The target is a CobW C-terminal domain-containing protein from Bacillales, and the sequence here may be one domain of it. The site combines an exposed strand edge with a neighbouring helix and a loop near the C-terminus.

Target sequence: MSHTHLFDFEKASQSAGWIKELNEEHTPETEQYGIASFVYRRKRPFHPERLMNWLENWPVEVVRAKGFVWLAPWNDWGILLSQAGTSISIQAAGRWMASYPEEDIQQLLQEEETWGEKWDDTYGDRLTELVLIGIDMNADDIERSLDECLLTDEEMKEDWTRFPNPFPSLLPSS

The binder is a nanobody (VHH) that starts as: QVQLQESGGGLVQPGGSLRLSCAASGTDISNNTMGWYRQAPGKERELVASIIGEPILLYAESVEGRFTISRDNVKNTLYLQMNSLKPEDTAMYYCRDDYTDSWGQGTQVTVSS

Structure prediction before any mutation:
Amino acid sequence: MSHTHLFDFEKASQSAGWIKELNEEHTPETEQYGIASFVYRRKRPFHPERLMNWLENWPVEVVRAKGFVWLAPWNDWGILLSQAGTSISIQAAGRWMASYPEEDIQQLLQEEETWGEKWDDTYGDRLTELVLIGIDMNADDIERSLDECLLTDEEMKEDWTRFPNPFPSLLPSS
Amino acid sequence: QVQLQESGGGLVQPGGSLRLSCAASGTDISNNTMGWYRQAPGKERELVASIIGEPILLYAESVEGRFTISRDNVKNTLYLQMNSLKPEDTAMYYCRDDYTDSWGQGTQVTVSS
């Protein structure tokens, strides 16, 4: 299902275009080489230390990835993750609408019917959505490994700002 | 003894470009987390860009698409290529080696019409 943030995602990046292009170029030879894509989507934040370890041990079968990430200590910000070639780029992409004052959120929900349709009662617009493209990928194995990076039910109850965080702060201090 | 020495700052017009260098001695930066920070007058120091481990590049939202961090392991030097500079990029820019918790003295970037 398409979410409201796909518009922001497409506006902020060209990933949808090149992913669509790769999918449309599927030929018998391409299919024989095992080229495939899938979308990883979860409404739960990542633990910063476990995500960093996953990024440092990037699955070799994943040759491109792009999307946005919900990272627990940076709960107010959507994080754009982009991988191609030998590097992984991470940057703050903007604030989740759910991070704004409640009165602003209620005004948006009343004025924009499409936001109400895609708004989660608990998480608002916060989510992780990554498009991954690979060669001979096992999507279930990759999803399982990413799921291990998500906060557990117990961690969801903790103060997320106190988790050990190997990422330098991207966020404006003032 | 670890030393980081920044260079390449200066006065530039909006839309211009600068390339900052951070020459390191006393440490091999090739696998260290390295970063560029900046501090404008009256503001707190903020991260601009970082190389985390070998493949991971991290950028502040305010500089995305305009700045590129890179490292030359042969020269033991960190770089920040700054394009499409704006007046709000005016700041003192600092190089940091997270592993050694070392800072350079800074290089001034001034973007003014």

Residues are numbered sequentially along each chain, not by an antibody scheme. Every structure and outcome reflects a prediction model's reading of the interface, with nothing measured in a lab.

At the start, the binder's CDR2 lies along the target strand, with Pro55, Leu57 and Tyr59 making backbone hydrogen bonds to the target's Ile88 and Ile90. The binder's Ile56 rests against the helix, Leu47 and Leu58 meet the loop, and Ile52 touches both. Each step applies one or more changes to the incumbent, the best design so far.

Q: What happens with Y59H, in the binder's CDR2?

A: It underperforms the starting design in silico. Tyr59 bonds through its backbone to the target's Ile90, and histidine could in principle do the same, yet the variant cannot be placed reliably. The larger tyrosine ring may help hold this stretch of backbone in position.

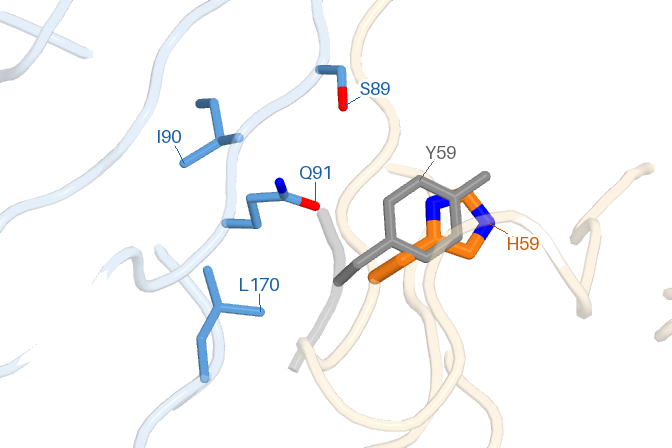
Y59H near target Ser89, Ile90, Gln91 and Leu170, with the old side chain gray, the new one orange and target residues blue. The close-ups each come from a single predicted structure, whose polar contacts are dashed; some don't hold up in repeat predictions, and the text doesn't count them.

Q: How does I52L+Y59L, two leucines in CDR2, compare?

A: This pair is far inferior by the score. In the incumbent, Ile52 nestles against the target's Met52 and Pro168 while Tyr59 pairs with the strand. The variant has no dependable binding geometry. Altered branching at 52 or the missing ring at 59 could be responsible, and this step cannot separate them.

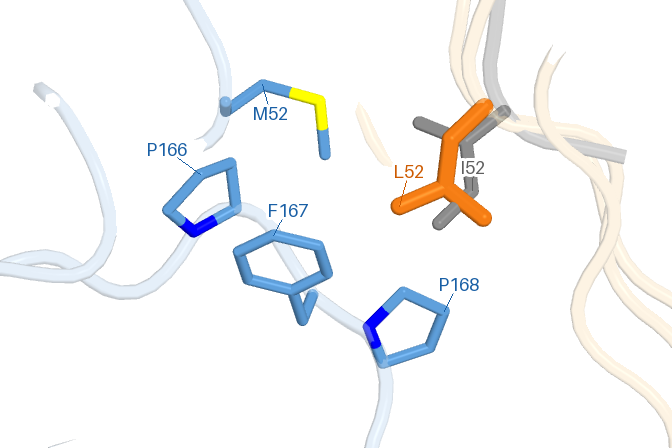
The I52L change beside target Met52, Pro166, Phe167 and Pro168.

Q: What does I56K, a positive charge in CDR2, do?

A: It is expected to reduce affinity sharply. Ile56 sits against the target's Leu55, Glu56 and Ile88, a largely hydrophobic patch. Lysine might seem a partner for that glutamate, but no convincing complex emerges. Partly burying a charge probably costs more than a salt bridge could repay.

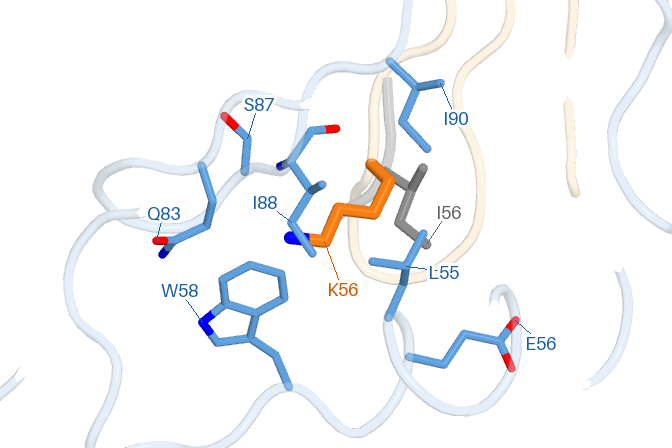
I56K laid onto the earlier design's pose, among target residues including Leu55, Glu56, Ile88 and Ile90.

Q: And L58W, which enlarges a CDR2 side chain?

A: The variant underperforms by a wide margin in silico. Leu58 contacts Phe167 and Leu170 in the target's loop, whereas with tryptophan the binder's placement is uncertain. Both side chains are hydrophobic, so the bulk and flat shape of the indole are the likelier problem.

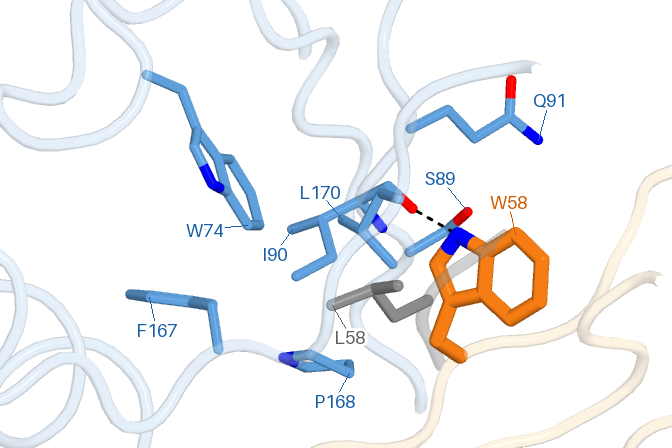
L58W with nearby target residues, including Trp74, Ile90, Phe167, Pro168 and Leu170.

Q: How does Y59W, a larger aromatic in CDR2, fare?

A: By the score, it is inferior to the incumbent. The backbone bond from Tyr59 to target Ile90 cannot be confirmed for tryptophan, because the modelled complex is unreliable. Taken with histidine, this suggests that an aromatic ring alone is not enough and that tyrosine's size or hydroxyl matters.

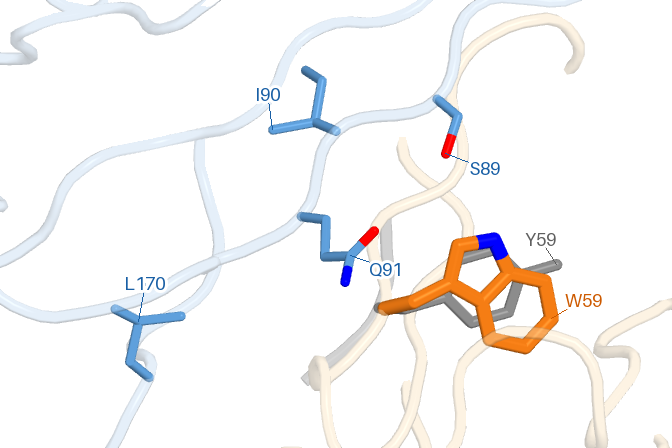
Y59W alongside target Ser89, Ile90, Gln91 and Leu170.

Q: What comes of S50V+L58I, both in CDR2?

A: Affinity is expected to fall. Ser50 only grazes the target's Pro168, and Leu58 lies against target Phe167 and Leu170. The new residues both branch close to the backbone, which might fit this loop poorly, but there is no trustworthy arrangement to inspect and neither change can be singled out.

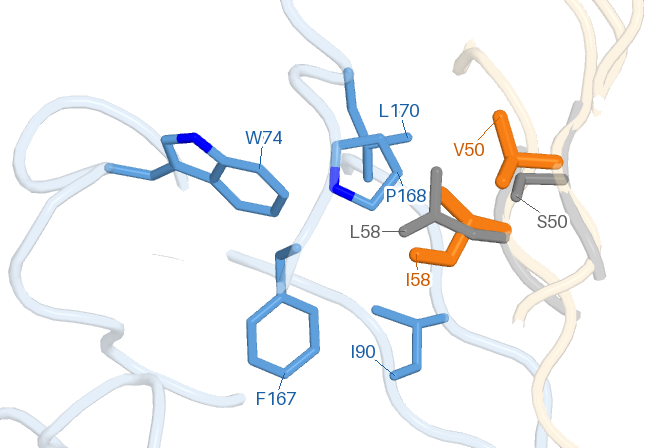
S50V+L58I near target Trp74, Ile90, Phe167, Pro168 and Leu170.

Q: What about trimming that serine with S50A?

A: This underperforms in silico. Alanine removes only a hydroxyl, yet the binder no longer settles clearly on the target. Serine's faint contact with target Pro168 does not explain that, though its hydroxyl may support the local shape of CDR2.

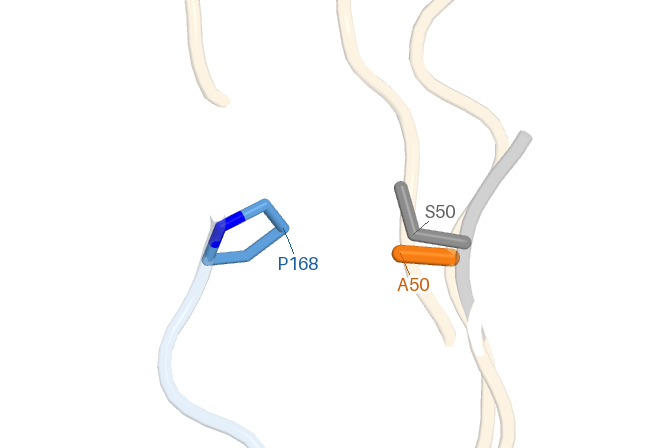
S50A next to the target's Pro168.

Q: Where does L57Y+L58Q, both in CDR2, lead?

A: It leads to a design that is much inferior by the score. Leu57 leans on target Ser87 and makes backbone bonds to target Ile88 and Ile90, while Leu58 faces the hydrophobic loop. The variant's contacts are too uncertain to read. A polar glutamine plausibly suits that loop badly, but the bulkier tyrosine could also contribute.

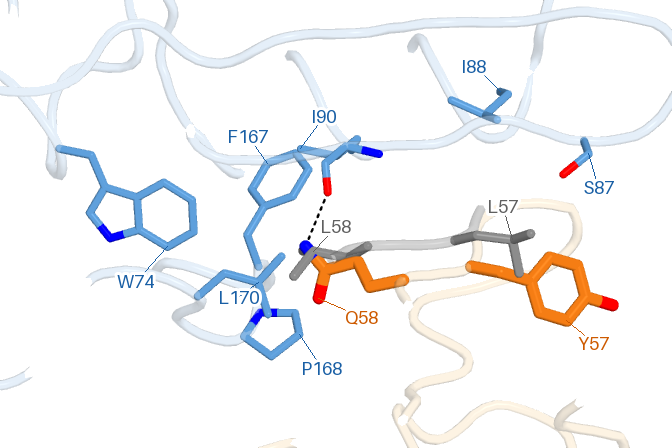
L57Y+L58Q among target residues including Ser87, Ile88, Ile90, Phe167 and Leu170.

Q: How does the CDR2 pair P55I+L58W do?

A: A large loss of affinity is expected. In the incumbent, Pro55 bonds to the backbone of target Ile88 and Leu58 meets the loop, but the variant finds no credible position. L58W already does badly alone, so all this shows of Ile55 is that it fails to rescue the tryptophan.

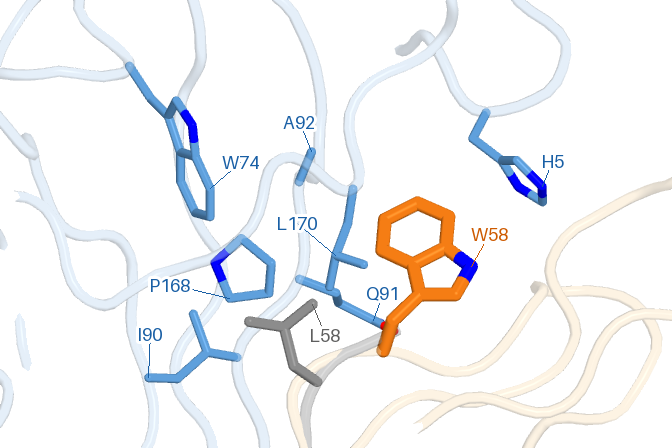
The L58W change with target residues including His5, Trp74, Ile90, Pro168 and Leu170.

Q: What is the effect of N31G, over in CDR1?

A: It outperforms the starting design in silico and becomes the incumbent. Neither asparagine nor glycine keeps a contact with the target. Elsewhere, the binder's Leu58 gains packing against target Ile90 and Pro168, and Tyr59 adds a backbone bond to target Ala92, extending the strand pairing. Glycine's flexibility may let the neighbouring CDR2 seat better.

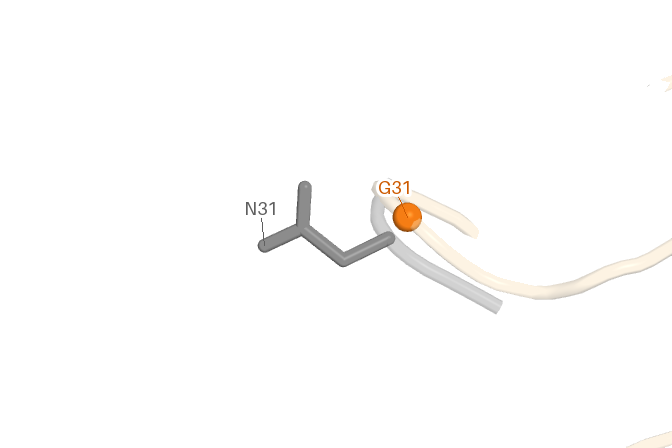
N31G, with no target residue close enough to be drawn.

Q: With Gly31 carried forward, what does P55G+Y59L do in CDR2?

A: The result is inferior by the score. Gly55 merely brushes target Ser87 and Ile88, losing proline's backbone bond to the latter. Leu59 keeps the bond to target Ile90 but gives up the bond to Ala92 and the packing against Gln91. The binder's Leu57 picks up target Ser89, while its Glu61 loses target Trp77. The pairing appears to fray at both ends, although each change's share is unknown.

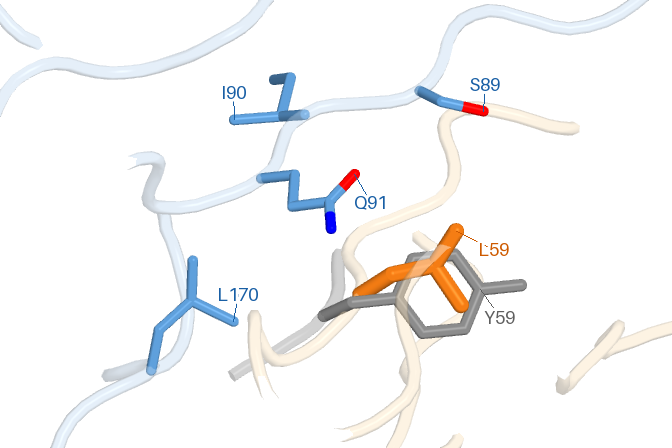
The Y59L change beside target Ser89, Ile90, Gln91 and Leu170.

Q: How does S50T, which keeps the hydroxyl and adds a methyl, compare?

A: It is expected to reduce affinity. Threonine presses on target Pro168, which serine only skims. However, the binder's Tyr59 loses its bond to target Ala92, and its Glu61 parts from target Trp77. The added bulk may nudge the binder away from that end of the strand.

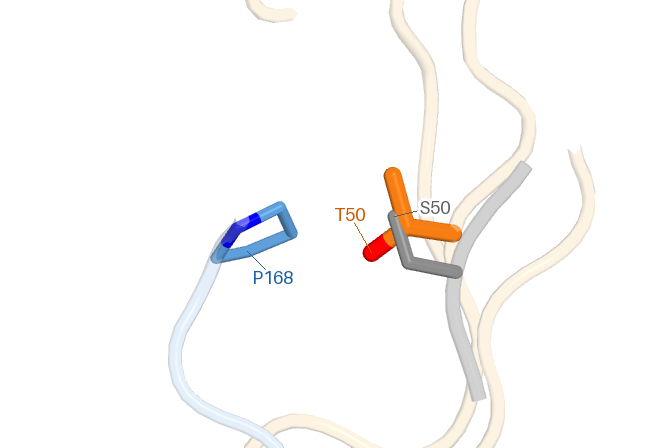
S50T beside the target's Pro168.

Q: What does S50L+Y59E, at the two ends of CDR2, bring?

A: It underperforms heavily in silico. The incumbent's Ser50 lightly meets target Pro168, while Tyr59 bonds to target Ile90 and Ala92 and rests on Gln91. The variant cannot be placed with confidence. Leucine may crowd the loop and glutamate may replace the ring poorly, but their effects are entangled.

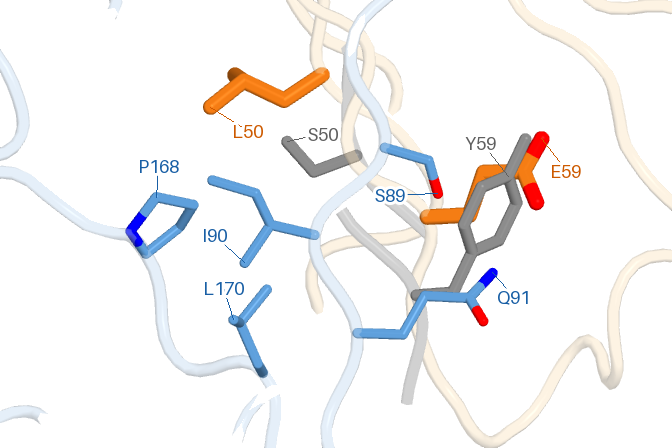
S50L+Y59E near target Ser89, Ile90, Gln91, Pro168 and Leu170.

Q: What follows from N32R+Y99D, in CDR1 and CDR3 respectively?

A: The pair is superior by the score, and both changes join Gly31 in the incumbent. Neither position holds a lasting contact with the target before or after, so the contacts do not explain the gain. The new charges might influence the binder's own loops, but neither can be credited separately.

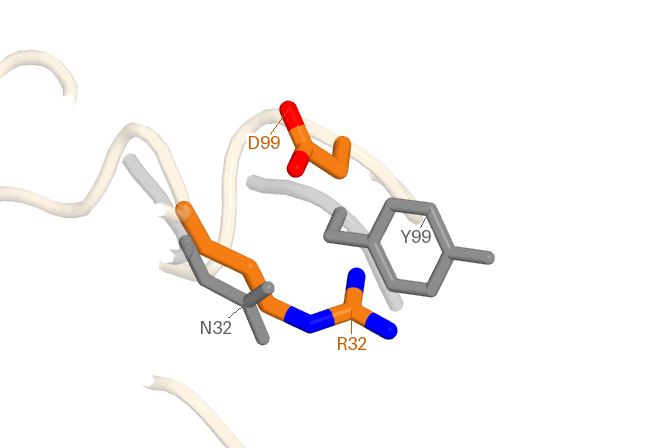
N32R+Y99D, with no target residue near enough to show.

Q: How does S50T behave on this new background?

A: Here it is far inferior by the score. Ser50 already sits against target Pro168, and threonine does likewise. The binder's Leu58 trades contact with target Trp74 for Phe167, suggesting that the methyl disturbs nearby packing, though this hardly explains the size of the drop.

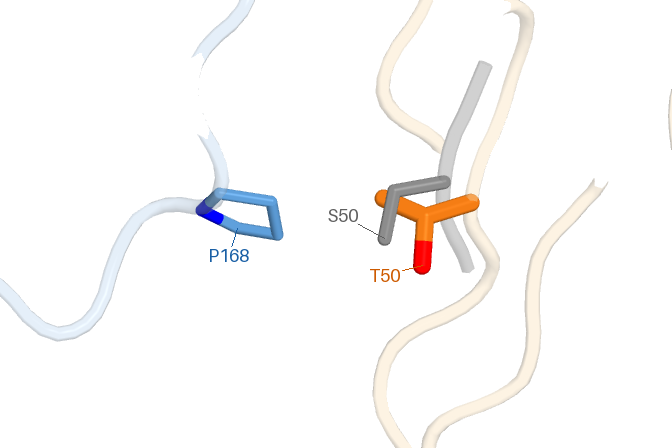
S50T and the target's Pro168.

Q: What happens with P55N in CDR2?

A: It is expected to enhance affinity, and it is carried forward. Pro55 touches target Ser87 and bonds to the backbone of Ile88. Asparagine keeps that bond and exchanges the packing for a hydrogen bond to the backbone of target Thr86. Its amide, which proline's side chain lacks, probably helps fasten this end of the pairing.

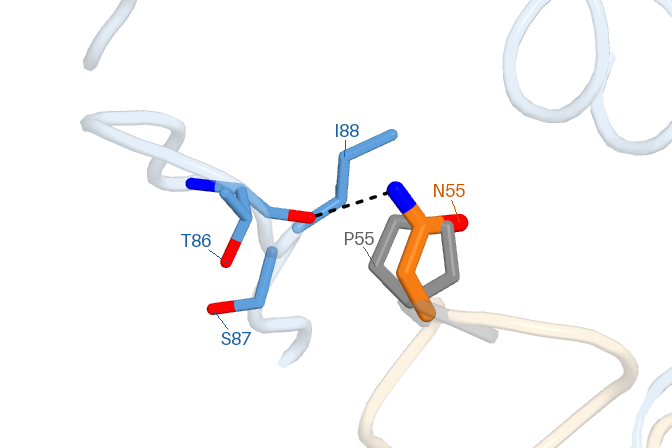
P55N beside target Thr86, Ser87 and Ile88.

Q: And an asparagine elsewhere in CDR2, S50N?

A: This variant underperforms the incumbent in silico. Asparagine makes fuller contact with target Pro168 than serine does, but the binder's Ile56 loses target Ile90 and its Glu64 loses target Gln91. As with threonine, extra bulk here seems to unsettle contacts elsewhere.

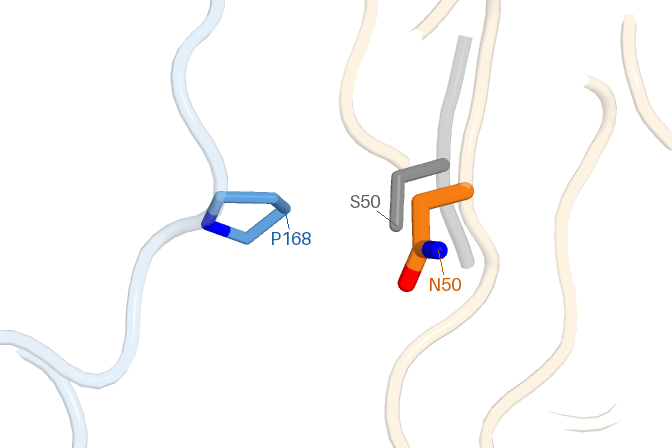
S50N next to the target's Pro168.

Q: What does E54D, a shorter acid in CDR2, do?

A: It is about level by the score, so the incumbent stays. Neither acid engages the target steadily. The binder's Arg45 gains a backbone bond to target Ser173 and Ser50 settles against target Pro168, while Ile56 and Glu64 lose target Ile90 and Gln91 respectively. These shifts may simply cancel.

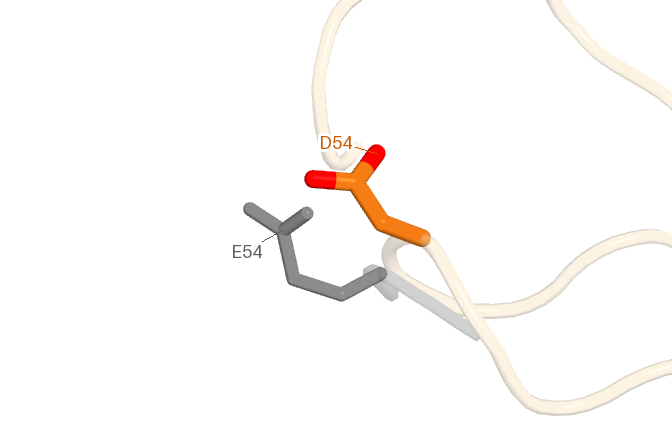
E54D, with no target residue close enough to appear.

The best design carries N31G+N32R+P55N+Y99D. It far outperforms the start in silico, and its interface is predicted with confidence.

Its sequence is: QVQLQESGGGLVQPGGSLRLSCAASGTDISGRTMGWYRQAPGKERELVASIIGENILLYAESVEGRFTISRDNVKNTLYLQMNSLKPEDTAMYYCRDDDTDSWGQGTQVTVSS

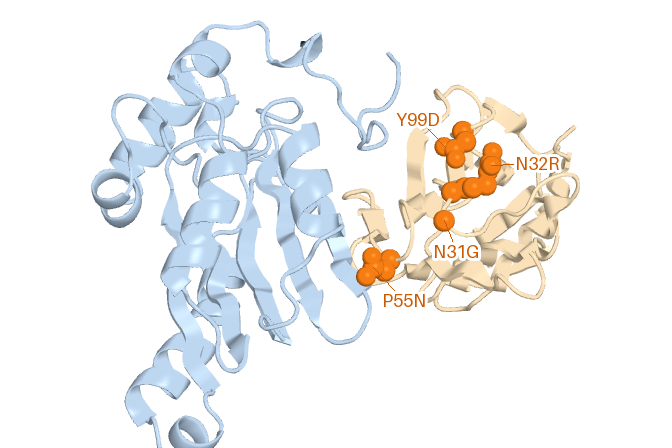
The whole final complex, with the target pale blue, the binder pale orange and side chains that differ from the start as orange spheres.

The predictions favor a binder whose CDR2 pairs with the target strand, using the backbone of positions 55, 57 and 59 to bond to target Ile88, Ile90 and Ala92. Asparagine at 55 adds a bond to target Thr86, and tyrosine is preferred at 59. Medium-sized aliphatic side chains supply the packing: Ile52 against target Met52 and Pro168, Ile56 against target Leu55, Ile88 and Ile90, and Leu58 against target Trp74, Ile90, Pro168 and Leu170. The binder's framework residues Glu44, Leu47, Ala60, Glu61 and Glu64 widen the interface, though no step tests them.

The predictions disfavor lysine at binder position 56, tryptophan at 58, histidine or tryptophan at 59, and every replacement tried for the small, polar Ser50. They also favor looking beyond the contact surface, where Gly31 and the pair of Arg32 and Asp99 help without steadily touching the target.